Mutations in a minibinder against adenine phosphoribosyltransferase

The binder covers a largely acidic surface near the C-terminus of a gammaproteobacterial adenine phosphoribosyltransferase. Here a helix presents a leucine between glutamates, and a short loop leads into a strand with accessible backbone. The binder has 63 residues and meets this surface with two helices. All structures and binding outcomes here are computational predictions, not measurements.

Target sequence: MLDEFSLKQLIKTHKDFPKKGSYTRDFSELLNETGALHFITSELAQRYLNTKITRIVALKGRGTMFAAVLAYRLNLPLVLIRDFGEEPGEVLFERAPSTKGDRTLEMRQGMINEGDKVLLFDDIIASGSSLIAATTLIRRQKAEVHEVASLISLPDRGGIERLLELGISSYSVMAFEDE

Starting binder: VTQEAYEAFAAFVLAFAKKNFGGRDADDSDNENSDPNSPAAKELRKLARTLHRMQMALKKQHQ

Folding the sequences together gives this model.
Amino acid sequence: MLDEFSLKQLIKTHKDFPKKGSYTRDFSELLNETGALHFITSELAQRYLNTKITRIVALKGRGTMFAAVLAYRLNLPLVLIRDFGEEPGEVLFERAPSTKGDRTLEMRQGMINEGDKVLLFDDIIASGSSLIAATTLIRRQKAEVHEVASLISLPDRGGIERLLELGISSYSVMAFEDE
Amino acid sequence: VTQEAYEAFAAFVLAFAKKNFGGRDADDSDNENSDPNSPAAKELRKLARTLHRMQMALKKQHQ
Repeated sequence: MLDEFSLKQLIKTHKDFPKKGSYTRDFSELLNETGALHFITSELAQRYLNTKITRIVALKGRGTMFAAVLAYRLNLPLVLIRDFGEEPGEVLFERAPSTKGDRTLEMRQGMINEGDKVLLFDDIIASGSSLIAATTLIRRQKAEVHEVASLISLPDRGGIERLLELGISSYSVMAFEDE
Repeated sequence: VTQEAYEAFAAFVLAFAKKNFGGRDADDSDNENSDPNSPAAKELRKLARTLHRMQMALKKQHQ
């Protein structure tokens, strides 16, 4: 039977990959477990089923597949935020500062409507830097961010309170304390 | 932890955050409460951790 404890066992961290001094959080075993994707996306769908969310916005990456299934289950449109230079056409962009240098995030103009009530999704809530930049992009288009959802939260990294400072609550399927 | 208690506390935390950090919606990006060591920032961190623990406890009760 799947539960939060058993799902956490399927998430691995690989030290010194792809290079020494770095590490990668790996979802491959989680995705390869029968019923795991269904369980995760059912948890998320149940939380948001009776909300007035009009659009899902996800940061492109490992979380995209979860956001896509969630959008399908909630019958909502899905918009992706990408790294700089990945989006064709006219884009809005925003800088996401980090300790490793700045990232620039972008999204296509015209994909968010004024008055949209957005669910913002990423795979992990850690520092919150990318999610804050994503919130700025959404708010510039006169939409609101209802909540941030993720697969994982790392509560000690400060992202949850940084989002609260912007008036945005968050929800995660799993939390890794003390990381 | 009940769902009602969680929702009430979440509303309180959001109200606290709006009161202490909501001045940024006046086009001033250099809010004086942006200091990570201010009393308001420290209190918000405590509230956020409590809210997070309540959220996790509710999930455990339903699994």

Each variant is compared with the template, the best design so far, which is initially the starting binder. Mutations always refer to the binder.

1. Gln55→Ser shortens a second-helix residue that hydrogen-bonds to the backbone of target Ser170 and rests against Tyr171. The change greatly decreases predicted affinity for the target. No reliable binding pose emerges, and serine is probably too short to reach the strand.

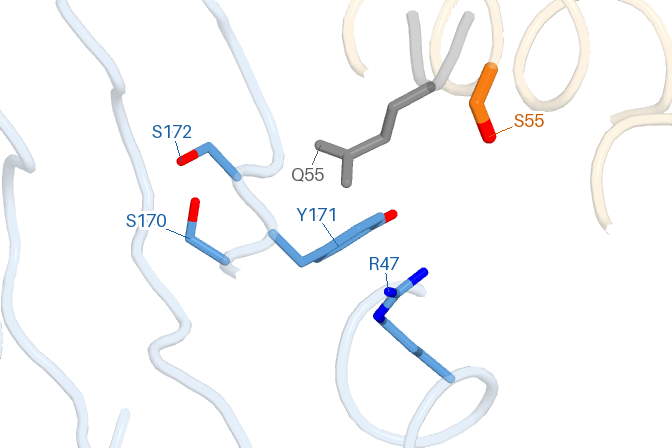
Gln55→Ser overlaid on the template pose near target Ser170 and Tyr171, with the old side chain gray, the new one orange and target residues blue. Here and below, any dashes link polar atoms that lie close in one sampled model; the description keeps to bonds found in a majority of the models.

2. Gln55→Phe puts an aromatic ring at the same contact with target Ser170 and Tyr171. As a result, modelled affinity falls sharply. The complex is uncertain, but bulk apparently cannot replace the amide's hydrogen bond.

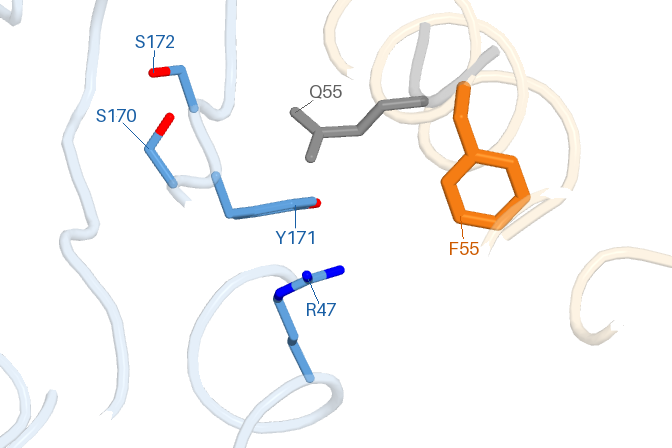
Gln55→Phe overlaid on the template pose, beside target Ser170 and Tyr171.

3. Ala48→Ile enlarges a second-helix residue lying against target Glu161. It is likely a major setback. The binder has no dependable placement, perhaps because a branched side chain holds the two proteins apart.

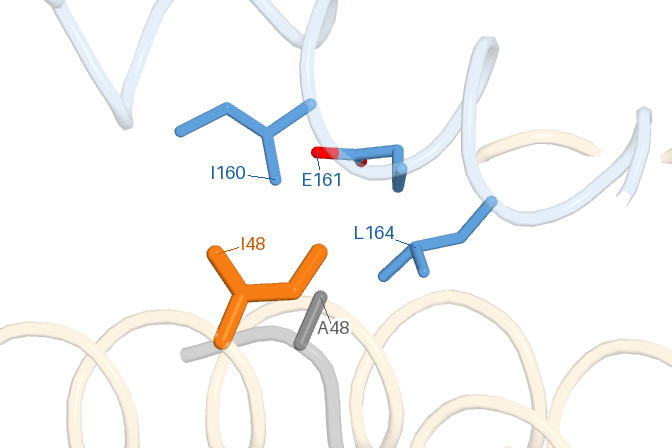
Ala48→Ile with target Ile160, Glu161 and Leu164.

4. Lys59→Glu reverses a charge on the second helix, where lysine touches target Tyr171 and hydrogen-bonds to the backbone of Ser172 and Val173. The change decreases expected affinity. New contacts cannot be assigned, but glutamate cannot donate hydrogen bonds to backbone carbonyls, which may explain the loss.

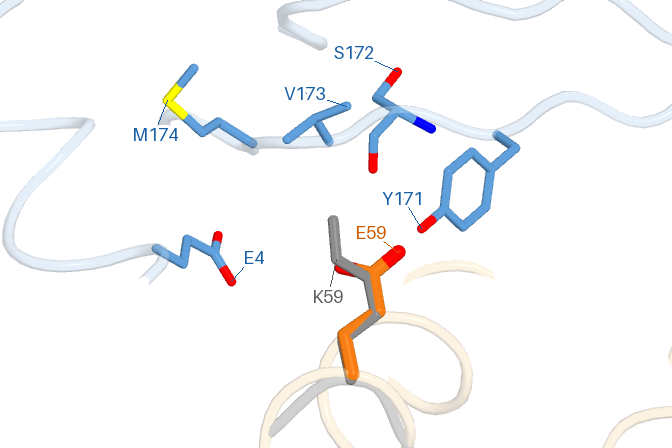
Lys59→Glu overlaid on the template pose, near target Tyr171, Ser172 and Val173.

5. Leu14→Tyr alters a first-helix residue nestled against the target loop at Gly167 and Ile168. With this mutation, computed affinity decreases. The pose is unresolved, and the larger, more polar ring may fit the loop poorly.

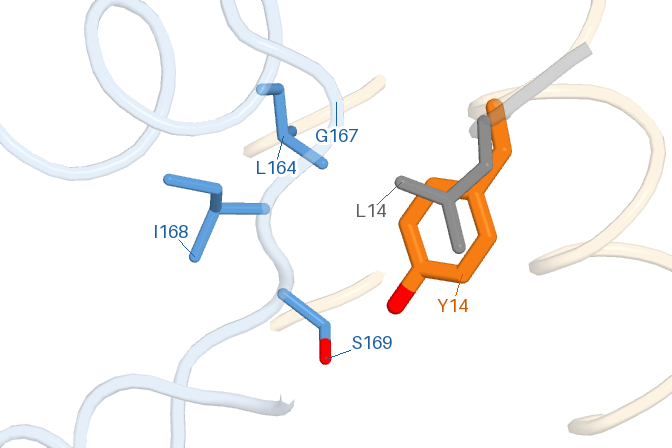
Leu14→Tyr with target Gly167, Ile168 and Ser169.

6. Met56→Arg/Lys59→Ala changes two second-helix residues: methionine grazes target Glu4, Ser172 and Ala175, while lysine contacts Tyr171 and the backbone of Ser172 and Val173. The pair is likely a large improvement, and it becomes the template. Arg56 takes over the backbone hydrogen bonds, forms a salt bridge with target Glu4 and lies against Ala175, while Ala59 makes no lasting contact. Elsewhere, binder Arg24 gains a salt bridge to target Glu165. Arginine plausibly suits this site because it offers both positive charge and several hydrogen-bond donors, though this variant cannot separate the two mutations.

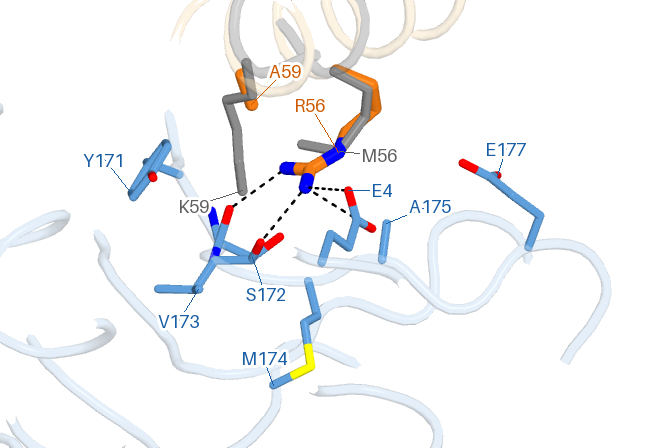
Met56→Arg/Lys59→Ala with target Glu4, Tyr171, Ser172, Val173 and Ala175.

7. Ala26→Phe/Leu44→Phe enlarges a loop residue touching target Thr136 and a second-helix residue touching Leu164 and Glu165. Together, the changes greatly decrease predicted affinity. No convincing complex results. Crowding is plausible, but either ring could be responsible.

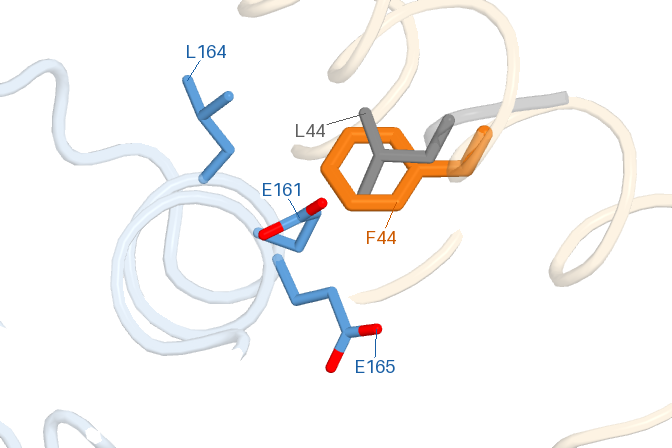
Leu44→Phe with target Glu161, Leu164 and Glu165.

8. Arg56→Met restores methionine in place of the arginine that engages target Glu4, Ser172, Val173 and Ala175. As a result, expected affinity drops steeply. The pose becomes uncertain, and with Ala59 retained, neither position can donate side-chain hydrogen bonds to the target backbone. This suggests that the earlier gain depends on Arg56.

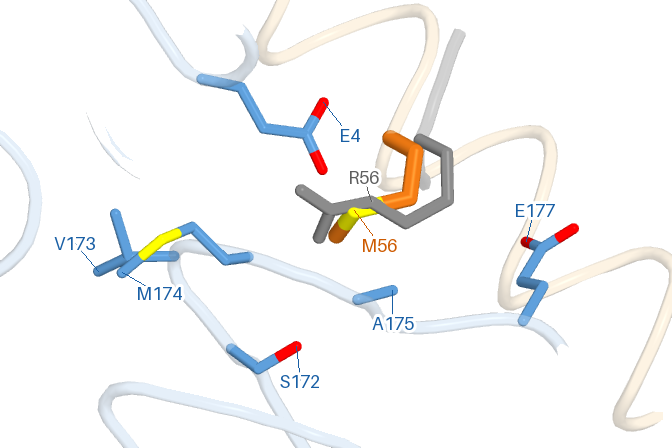
Arg56→Met with target Glu4, Ser172 and Val173.

9. Gln55→Val replaces the amide at target Ser170 and Tyr171 with a short, branched hydrophobic group. It is likely a severe setback. No trustworthy pose is found, and valine, like serine and phenylalanine, presumably cannot reproduce glutamine's bond to the strand.

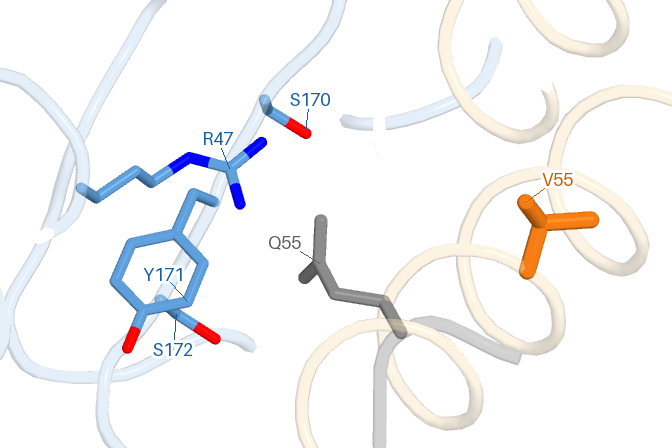
Gln55→Val overlaid on the template pose, near target Ser170 and Tyr171.

10. Asn33→Asp/Thr50→Ile changes a loop residue and a second-helix residue, neither in consistent contact with the target. The pair strongly decreases modelled affinity. The binder's placement is uncertain, and the contacts do not explain the result.

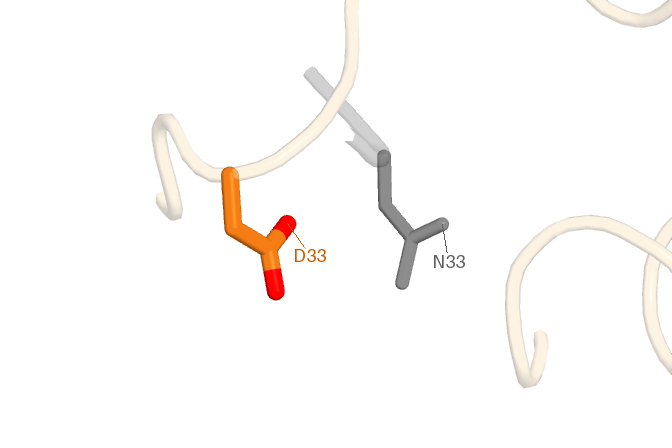
Asn33→Asp overlaid on the template pose, with no target residue close enough to draw.

11. Arg24→Tyr replaces the loop arginine that pairs with target Glu165. As a result, predicted affinity falls substantially. Tyrosine's contacts are unresolved, so the cause could be the missing charge or a ring that the loop accommodates poorly.

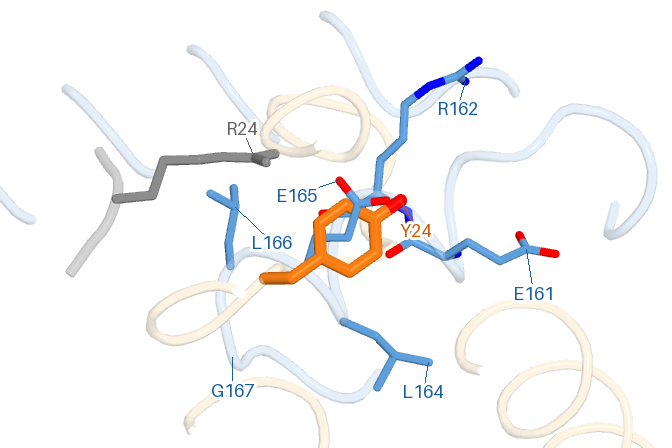
Arg24→Tyr overlaid on the template pose, near target Glu161, Arg162 and Glu165.

12. Arg56→Glu reverses the charge facing target Glu4 and the backbone of Ser172 and Val173. This is likely a large setback. There is no credible pose, but glutamate would be expected to repel Glu4 and, like methionine, lacks arginine's donors.

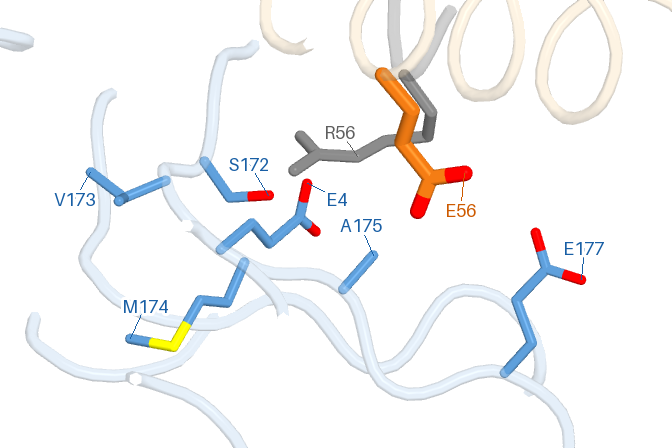
Arg56→Glu with target Glu4, Ser172, Val173 and Glu177.

13. Leu14→His/His52→Ile alters the leucine covering target Gly167 to Ser169 and a second-helix histidine that touches Pro155 and hydrogen-bonds to Glu177. The combination greatly decreases computed affinity. With no settled pose, the loss could reflect poorer loop packing, the missing hydrogen bond or both.

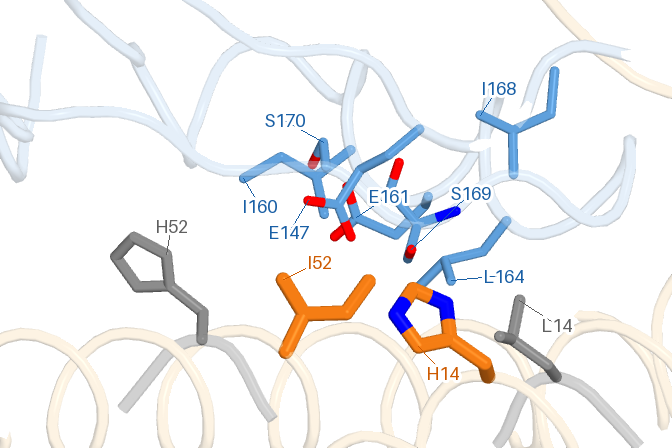
Leu14→His/His52→Ile overlaid on the template pose, with target Ile160, Leu164, Ile168 and Ser169.

14. Val13→Arg puts a long, charged side chain where the first helix meets target Leu164. With it, expected affinity drops sharply. The complex is poorly defined, and arginine probably mismatches this hydrophobic spot despite the acidic surroundings.

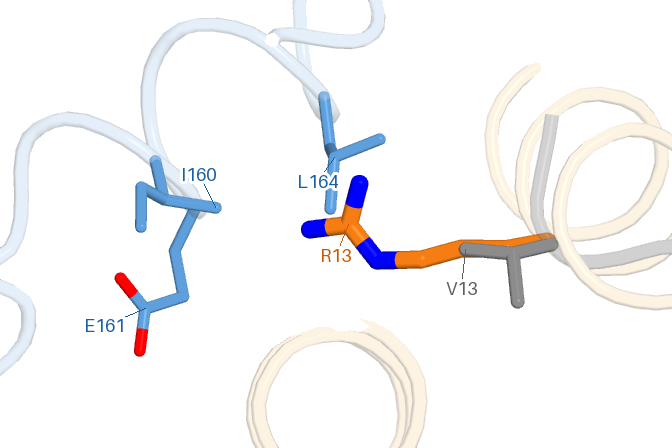
Val13→Arg overlaid on the template pose, near target Ile160, Glu161 and Leu164.

15. Phe21→Asp replaces a first-helix ring resting on target Glu165. It is likely a major setback. No reliable pose remains, plausibly because aspartate gives up packing surface and brings two negative charges together.

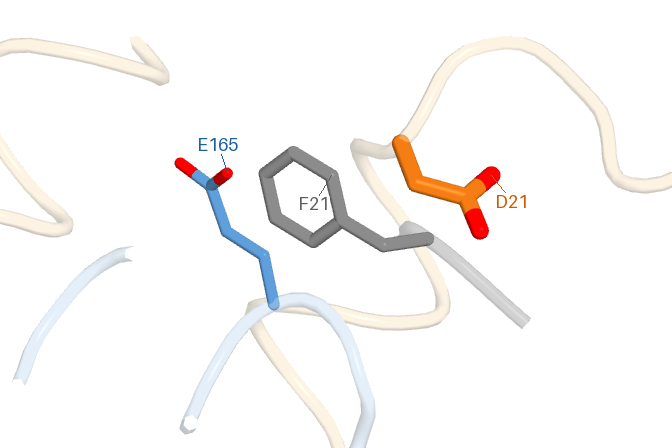
Phe21→Asp beside target Glu165.

16. Ala10→Lys lengthens a first-helix residue that has no persistent target contact. The change increases predicted affinity and is carried forward. Lys10 forms a salt bridge with target Glu147 and lies against Ser169. These gains appear to outweigh the nearby positive charge of target Arg47 and the loss of binder Arg24's bridge to Glu165. That bridge therefore seems dispensable here, and its loss may not fully explain variant 11.

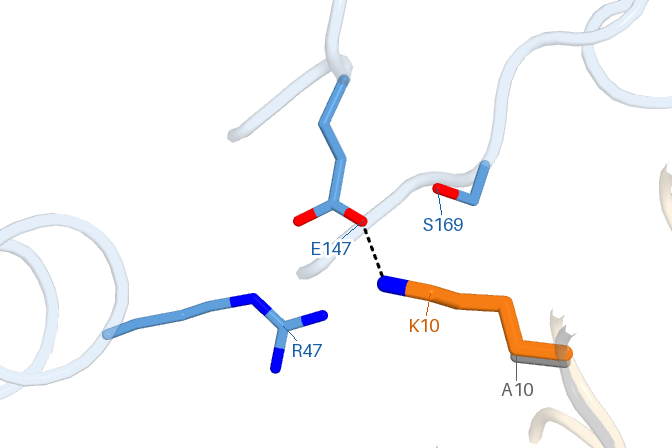
Ala10→Lys with target Arg47, Glu147 and Ser169.

The best design overall carries Ala10→Lys/Met56→Arg/Lys59→Ala. It has a confidently modelled interface and is predicted to bind far better than the starting binder.

Final binder: VTQEAYEAFKAFVLAFAKKNFGGRDADDSDNENSDPNSPAAKELRKLARTLHRMQRALAKQHQ

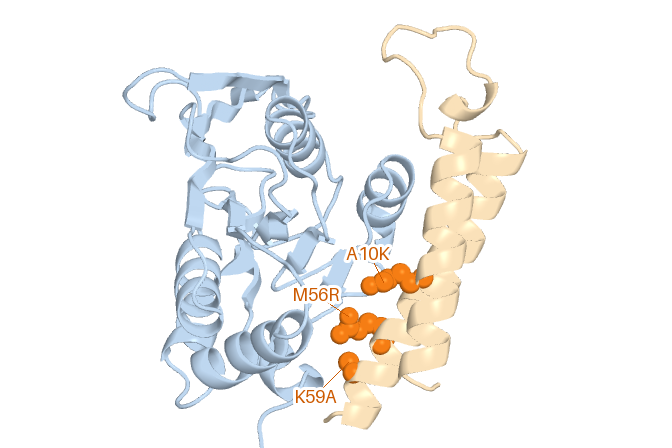
The final complex, with the target pale blue, the binder pale orange and the side chains of Ala10→Lys/Met56→Arg/Lys59→Ala as orange spheres.

The predictions favor a binder that hydrogen-bonds to the target backbone from Ser170 to Val173, using glutamine at binder position 55 and arginine at 56. With that arginine present, alanine suffices at 59. They also favor positive charge placed to reach particular carboxylates, with Arg56 pairing with target Glu4 and Lys10 with target Glu147.

Along the target helix and loop from Glu161 to Ser169, the predictions favor close nonpolar packing from binder Val13, Leu14, Phe21 and a small Ala48. Arginine is preferred to tyrosine at 24. Binder Leu44 and His52 also look worth keeping, although each is changed only alongside another mutation. The substitutions to avoid are acidic residues at 21, 56 or 59, arginine at 13, added bulk at 14 or 48, and side chains at 55 or 56 that give up the backbone hydrogen bonds.